# Side-chain swaps in a nanobody against toxin HigB-2

The site on the bacterial toxin HigB-2 poses a problem of mixed chemistry. Aromatic and aliphatic side chains lie among hydroxyl groups, exposed backbone and charges of both signs. A binder has to cover the oily parts while giving any polar group it buries a substitute for the water it displaces.

The target sequence is: MKFKTTSVFDKRIKKLLTEEEHTQMRQALADNPGFGVVMKNTGGVRKLRWAVGKKGKSGGARIIYYWHNAETENDEIYLLFAFLKKEQDNLTGKQKVELKKFIESEYKYEQDNE

The starting nanobody (VHH) is: EVQLVESGGGLVQAGGSLRLSCAASGFSLSHGNNTWYRQAPGKEREWVAAIAVVGITYYADSVKGRFTISRDNSKNTVYLQMNSLKPEDTAVYYCNVDRLLRRSGRYDYWGQGTQVTVSS

Predicted complex (target, then binder):
């Protein structure tokens, strides 16, 4: 299982999760990439709800990710954004359309060969 | 050629406002994450505000409620509206675009910065 992240995700996730919580979240996704709920009209982008224990923050984190699952390739997970429920619980219809365009232009046609 | 050009900095009295612009050429801002950073003399560069590809915005605690980041895709430009400025906001402000590209190794683009000075 290969994880790829955006810089916005990396910066934000450090504020939301401890290193241990972040490792546990990635392990949960490695064990079950379909754990998050598919968001309608996003081209397959998923929202994962994850408990936040750092500094007693109320509400959970929302992890927005894309699971590239092709029969002829290794699975890849793209960690795109993270936010708190209190900041935004759901994407708007307009945001979902923009996310679909982003996924189709950036991740379906550009893969790491590292 | 990829370029980011910041503008809109200057000298302003405390309590005043400035609007910074970051104009991009050679690539589209809509396909990356756009971030403002700042660096005061003798301090480490600090993250200020970001706008993700889907328009979700993030702010450092020190600027929440005073600064607003926005993007105009038709002008390929990111803005930072800075209100209620304080002397501690004095810094060089940098625009950054971060892209996840697999082949080119071009993950980071930076502008040269624009000076903001807030007098008491």
């Amino acid at each position: 299982m290969k994880f790829k992240t955006t810089s916005v995700f990396d910066k934000r996730i450090k504020k939301l999760l401890t290193e241990e919580e972040h490792t546990q979240m990635r392990q949960a996704l490695a064990d079950n990439p379909g754990f998050g709920v598919v968001m309608k009209n996003t081209g397959g982008v998923r929202k994962l709800r994850w408990a936040v224990g750092k500094k007693g923050k109320s509400g959970g984190a929302r992890i927005i990710y894309y699971w590239h699952n092709a029969e002829t390739e290794n699975d890849e997970i793209y960690l795109l954004f993270a936010f708190l429920k209190k900041e935004q619980d759901n994407l708007t219809g307009k945001q979902k359309v923009e996310l679909k365009k982003f996924i189709e232009s950036e991740y379906k046609y550009e893969q790491d060969n590292e | 050629e990829v370029q980011l050009v910041e503008s809109g900095g200057g000298l302003v009295q405390a309590g005043g406002s400035l609007r910074l612009s970051c104009a991009a050429s050679g690539f589209s801002l809509s396909h990356g994450n756009n971030t403002w950073y700042r660096q005061a003399p003798g301090k480490e560069r600090e993250w200020v505000a970001a706008i993700a590809v889907v328009g979700i915005t993030y702010y450092a605690d020190s600027v929440k409620g005073r600064f607003t980041i926005s993007r105009d895709n038709s002008k390929n430009t990111v803005y930072l509206q800075m209100n209620s400025l304080k002397p501690e906001d004095t810094a060089v402000y940098y625009c950054n675009v971060d892209r996840l590209l697999r082949r080119s190794g071009r993950y980071d683009y930076w502008g040269q910065g624009t000076q903001v000075t807030v007098s008491s």

All structures and binding effects described here come from computation, and only experiments could confirm them. Residues are numbered sequentially along each chain, without an antibody numbering scheme. Each variant is made from, and compared with, the best design so far, called the reference.

Variant 1. Y58F in CDR2 and D98H in CDR3 are together disfavored by the calculation. In the reference, binder Y58 rests against target V8 and R12 and hydrogen-bonds to the backbone of target A82, while binder D98 hydrogen-bonds to both the side chain and backbone of target S7. The swaps remove a hydroxyl and a carboxylate, but the variant cannot be placed reliably on the target, so its contacts are unknown.

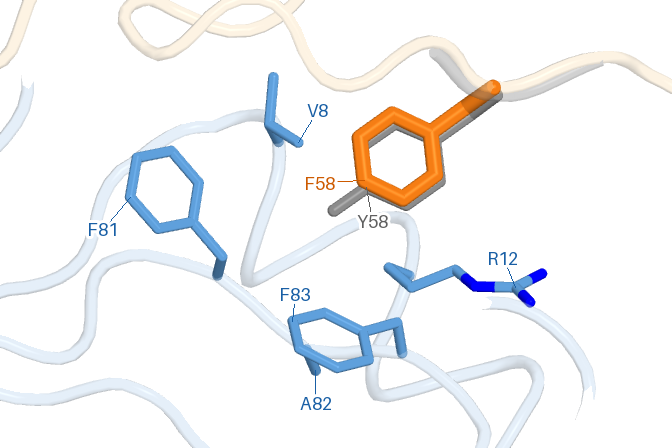
Y58F near target V8, R12 and A82, with the variant laid onto the reference pose, the old side chain gray, the new one orange and target residues blue. In every panel, a dashed line is a polar contact in that particular model; the text goes by what most predictions agree on, which may be fewer bonds.

Variant 2. With H31K in CDR1 and D98N, predicted affinity is lower. Binder H31 only grazes target F102, S105 and E106, and the variant has no dependable structure. Asparagine keeps the size of aspartate but loses its charge, which may weaken the hydrogen bonds to target S7.

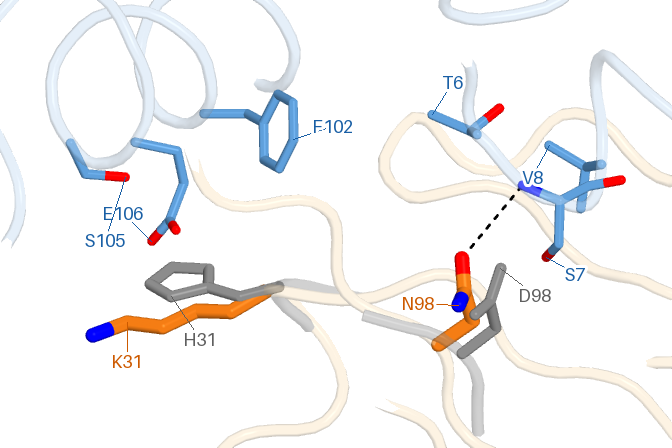
D98N and H31K, with target T6, S7, V8, F102, S105 and E106.

Variant 3. The CDR3 swaps R99F and L100V leave predicted affinity about the same, and the reference stays. Binder R99 gives up its salt bridge to target E106, and the phenylalanine finds no lasting partner. Binder V100 settles against target T6, L80 and F102, whereas leucine makes only glancing contacts. The loss and gain may cancel, or both may be small.

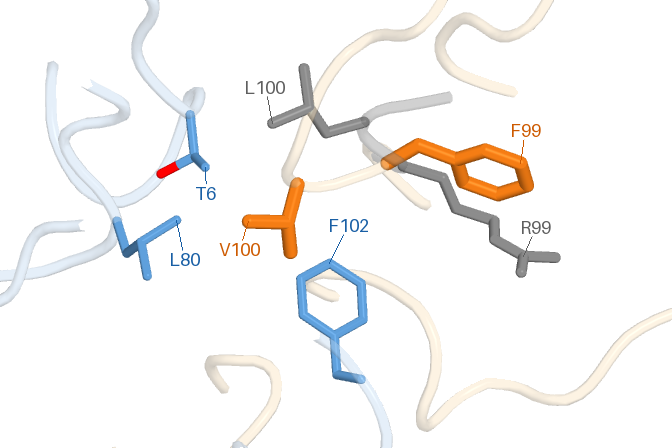
L100V and R99F near target T6, L80 and F102, with the old binder laid onto the new pose.

Variant 4. Pairing D98A with L100I is expected to hurt. No trustworthy binding geometry emerges, but an alanine side chain cannot reproduce the hydrogen bonds to target S7. That seems a likelier cause than the conservative swap at the loosely engaged binder position 100, although the two are not separated.

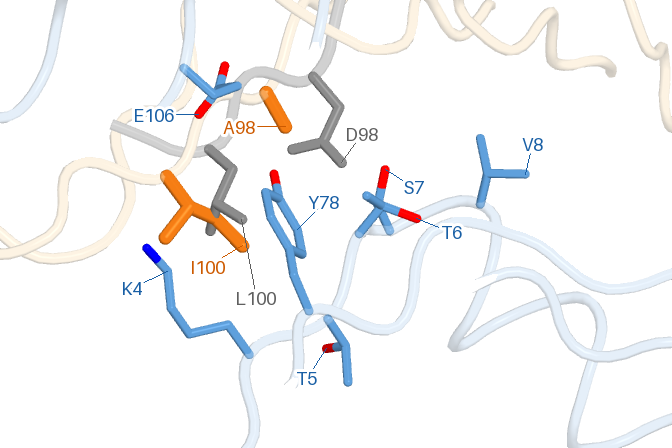
L100I and D98A, with target K4 to V8, Y78 and E106.

Variant 5. Y58F combined with D98N is predicted to destabilize the complex. The binder loses the hydroxyl available to target A82 and the charge beside target S7, and its placement is uncertain. As in variant 1, either swap could be responsible.

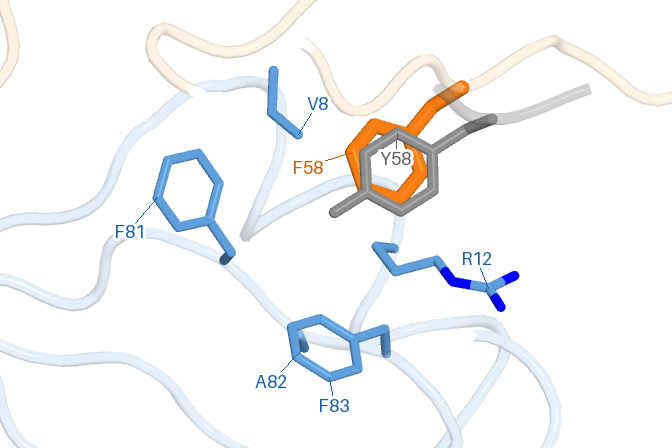
Y58F, with target V8, R12, F81, A82 and F83.

Variant 6. V53F in CDR2 plus L100V is roughly neutral in the calculation, and neither is kept. Binder F53 retains valine's contact with target F102 and also reaches target L99. Binder V100 meets target T6, Y78 and Y107, with a backbone hydrogen bond to the last. These added contacts bring no evident benefit, and the structure does not show why.

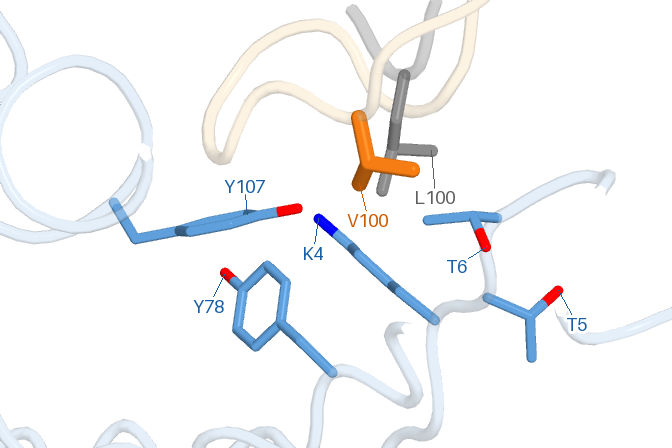
L100V, with target K4, T5, T6, Y78 and Y107.

Variant 7. Predicted affinity falls with D98F and R99E. The first puts a nonpolar ring where the reference hydrogen-bonds to target S7, and the second reverses the charge that pairs with target E106. Lost hydrogen bonds and repulsion are plausible causes, though there is no reliable model to inspect.

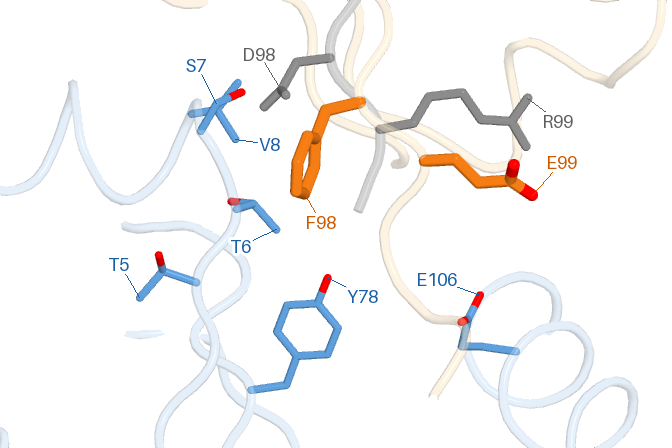
D98F and R99E, with target T5 to V8, Y78 and E106.

Variant 8. The calculation disfavors Y58N together with R102Y in CDR3. Asparagine lacks the ring that lies against target V8 and R12, while tyrosine replaces a flexible cation beside target E110 and Q111. The new contacts cannot be established, so the cause remains open.

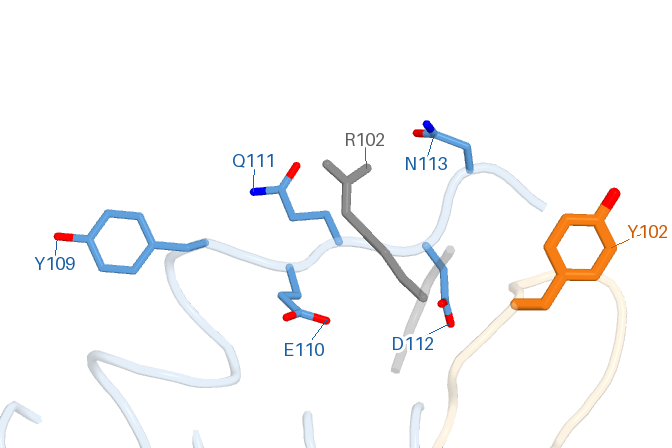
R102Y near target Y109 to N113, with the variant laid onto the reference pose.

Variant 9. T35W in CDR1 and R102V are expected to weaken binding. Binder T35 has no persistent target contact, and tryptophan may be too bulky for its place. Valine probably lacks the reach of binder R102 toward target E110 and Q111. Without a credible bound structure, both ideas are conjecture.

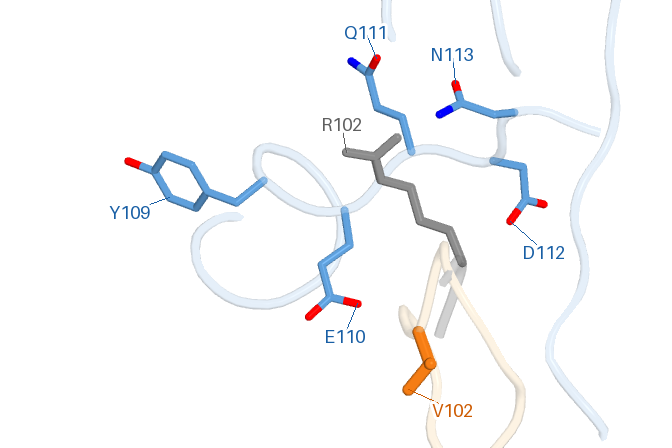
R102V near target Y109 to N113, with the variant superimposed on the reference pose.

Variant 10. D98Y with R102Y gives lower predicted affinity, so the starting design is still the reference. Large rings replace the charged binder residues beside target S7 and E110, and the binding mode is unresolved. Every variant so far that replaces binder D98 fares worse, which suggests that the aspartate matters, although it never changes alone.

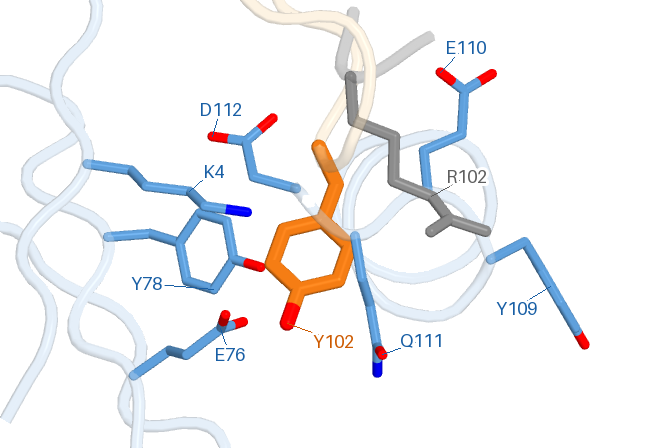
R102Y, with target K4, E76, Y78 and Y109 to D112.

Variant 11. N33D in CDR1 with Y58F is favored by the calculation and becomes the reference. Binder D33 keeps asparagine's contact with target V8 and adds hydrogen bonds to that residue's backbone and to target T6. Binder F58 still lies against target V8 and R12 but loses the bond to target A82. Elsewhere, binder T35 meets target K11, and binder D61 forms a salt bridge with target K15. A second carboxylate plausibly suits this stretch of hydroxyl and amide donors. Since Y58F is tolerated here, suspicion in variants 1 and 5 shifts toward the loss of binder D98.

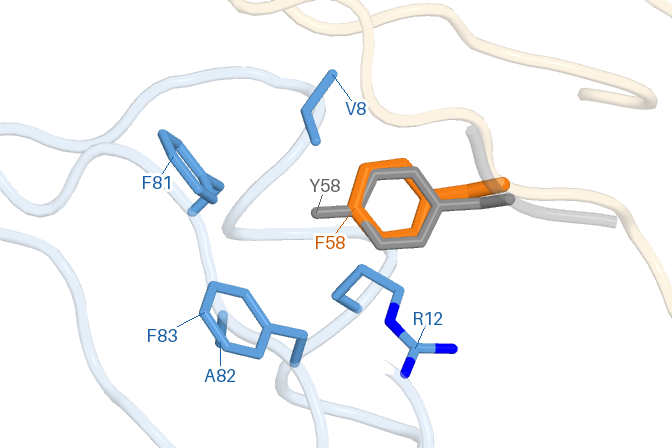
Y58F beside target V8, R12, F81, A82 and F83.

Variant 12. G32S in CDR1 and R102W make little predicted difference and are not carried forward. Binder position 32 loses a faint contact with target F102. Binder R102, which in this reference makes a backbone hydrogen bond to target K4, gives way to a tryptophan that lies against target Y78, L80, F102 and E106 and bonds to the last through its backbone. Other contacts appear too, but the salt bridge from binder R99 to target E106 disappears, perhaps offsetting the gains.

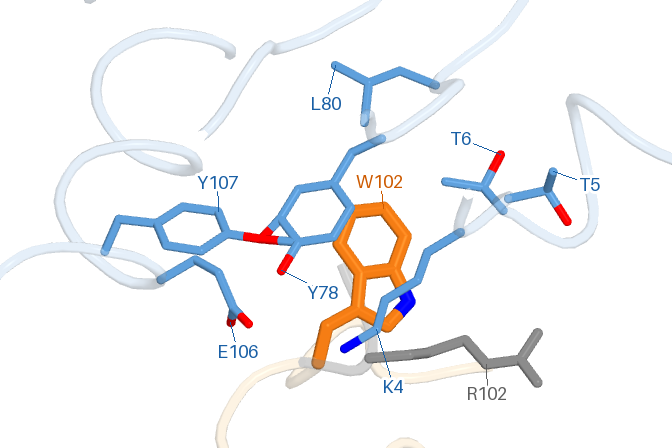
R102W, with target K4, Y78, L80, E106 and Y107.

Variant 13. R102D and S104N, both in CDR3, are predicted to destabilize the complex. In the reference, binder R102 bonds to target K4, and binder S104 just brushes target E110. The variant's position is uncertain, but a new negative charge may be unwelcome near the target's acidic tail.

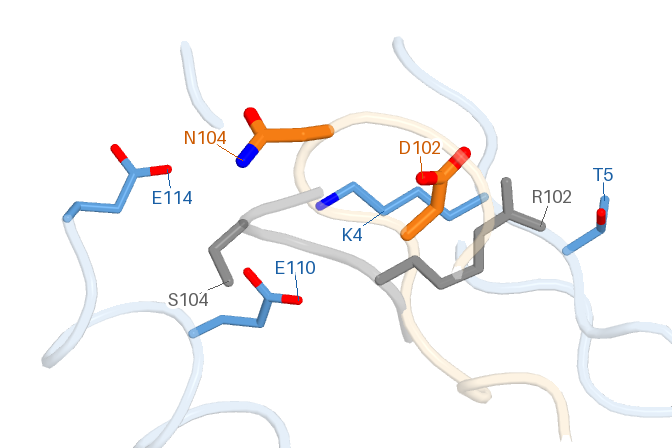
R102D and S104N, with target K4, T5, E110 and E114.

Variant 14. Predicted affinity is essentially unchanged by H31Q with the CDR3 swap R103N, so the reference stands. Binder Q31 skims target F102, S105 and E106 much as histidine does. Binder N103 gives up arginine's salt bridge and backbone hydrogen bond to target E110. That pairing may be worth little, as is common for charges exposed to water.

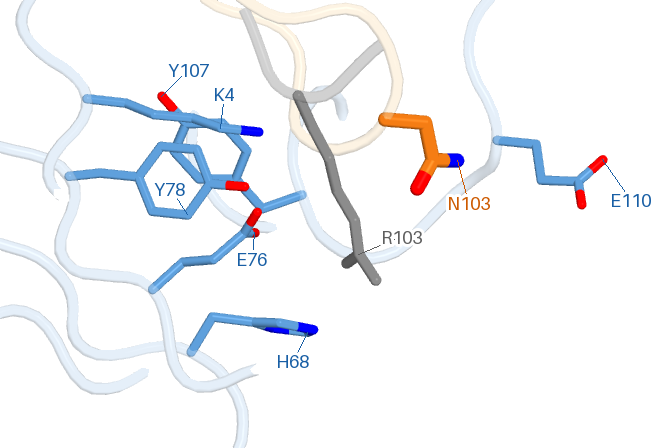
R103N, with target K4, H68, E76, Y78, Y107 and E110.

Variant 15. A52L in CDR2 with L101S in CDR3 is strongly favored by the calculation, and both swaps enter the reference. Binder A52 contacts target V8, while the longer leucine spans target V8 and F81, probably filling hydrophobic space. Binder S101 replaces a scarcely engaged leucine and hydrogen-bonds to both the backbone and side chain of target E106. Binder H31 also gains a bond to that glutamate, although binder T35 and Y37 lose touch with target K11. Each swap appears to match its local chemistry, but their shares of the gain are unknown.

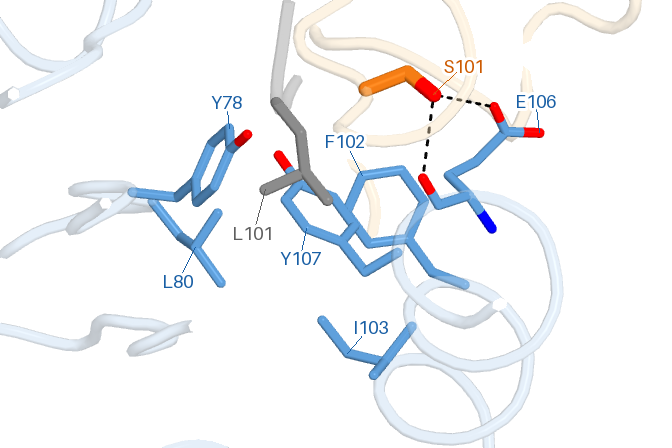
L101S, with target Y78, L80, F102, I103, E106 and Y107.

Variant 16. H31F and the CDR2 swap V54I are expected to help, and this variant becomes the reference. Binder F31 trades histidine's hydrogen bond to target E106 for broader contact along the helix at target F102, S105 and E106. Binder I54 keeps valine's contacts with target F81 and L99 and extends to target L91. Binder L52 also reaches target F83, and binder R102 gains a backbone hydrogen bond to target Y109. Greater burial of nonpolar surface is a reasonable explanation for the pair's effect.

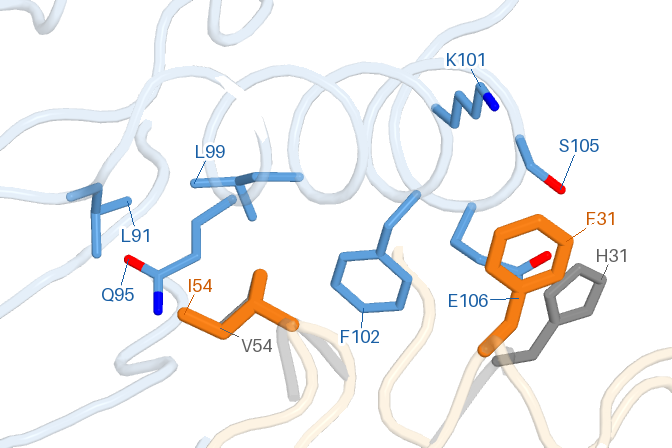
V54I and H31F, with target L91, L99, F102, S105 and E106.

Variant 17. With D98H and R106A, both in CDR3, predicted affinity is far lower, and neither is kept. Binder H98 retains contact with target T6 and the bond to the backbone of target S7, but loses the bond to that serine's hydroxyl. Binder A106 drops arginine's bond to the backbone of target T5. Despite some new contacts elsewhere, binder D33 loses its bond to target T6, and binder L52 and I56 leave target F83. The swaps seem to disturb a polar network that also positions the hydrophobic contacts.

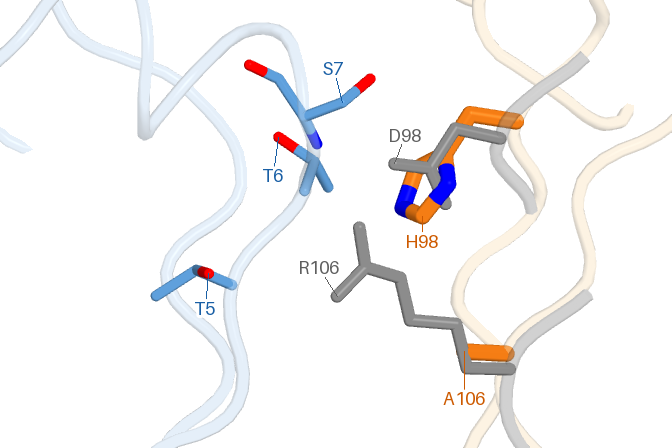
D98H and R106A, with target T5, T6 and S7.

The best design overall is variant 16, which carries H31F, N33D, A52L, V54I, Y58F and L101S. Its interface is modelled with confidence, and its predicted affinity is far higher than that of the starting nanobody.

Its sequence is: EVQLVESGGGLVQAGGSLRLSCAASGFSLSFGDNTWYRQAPGKEREWVAAILVIGITFYADSVKGRFTISRDNSKNTVYLQMNSLKPEDTAVYYCNVDRLSRRSGRYDYWGQGTQVTVSS

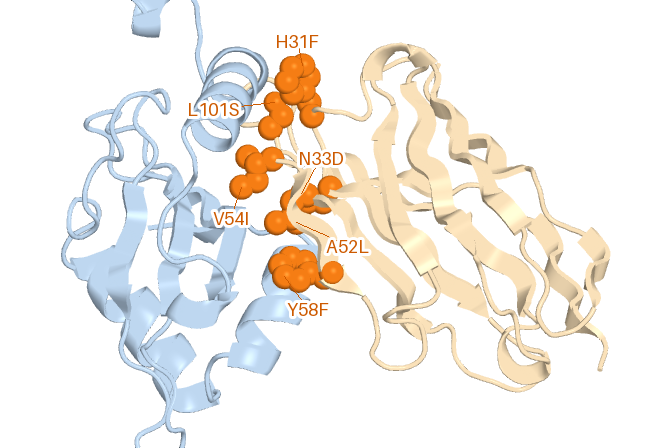
The whole final complex, with the target pale blue, the binder pale orange and the side chains that differ from the start as orange spheres.

For this target, the predictions favor short polar side chains where hydrogen-bond partners cluster. Aspartates at binder positions 33 and 98 engage target T6 and S7, and serine at binder 101 engages target E106. Around these, the favored design keeps binder R106 bonded to the backbone of target T5, and binder R102 and R103 along the target's tail, although those two can change without a clear penalty in some combinations.

Over the nonpolar surface, the predictions favor somewhat larger hydrophobic side chains. Leucine at binder 52 and isoleucine at binder 54 together cover target V8, F81, F83, L91 and L99, and phenylalanine at binder 31 lies against target F102. Binder 58 keeps an aromatic ring, but its hydroxyl appears dispensable.

The calculations argue most consistently against replacing binder D98. More tentatively, they argue against great bulk at binder 35, loss of the ring at binder 58 and a negative charge at binder 102. Because the swaps all come in pairs, each of these preferences is an inference about a position in the context of its partner swap.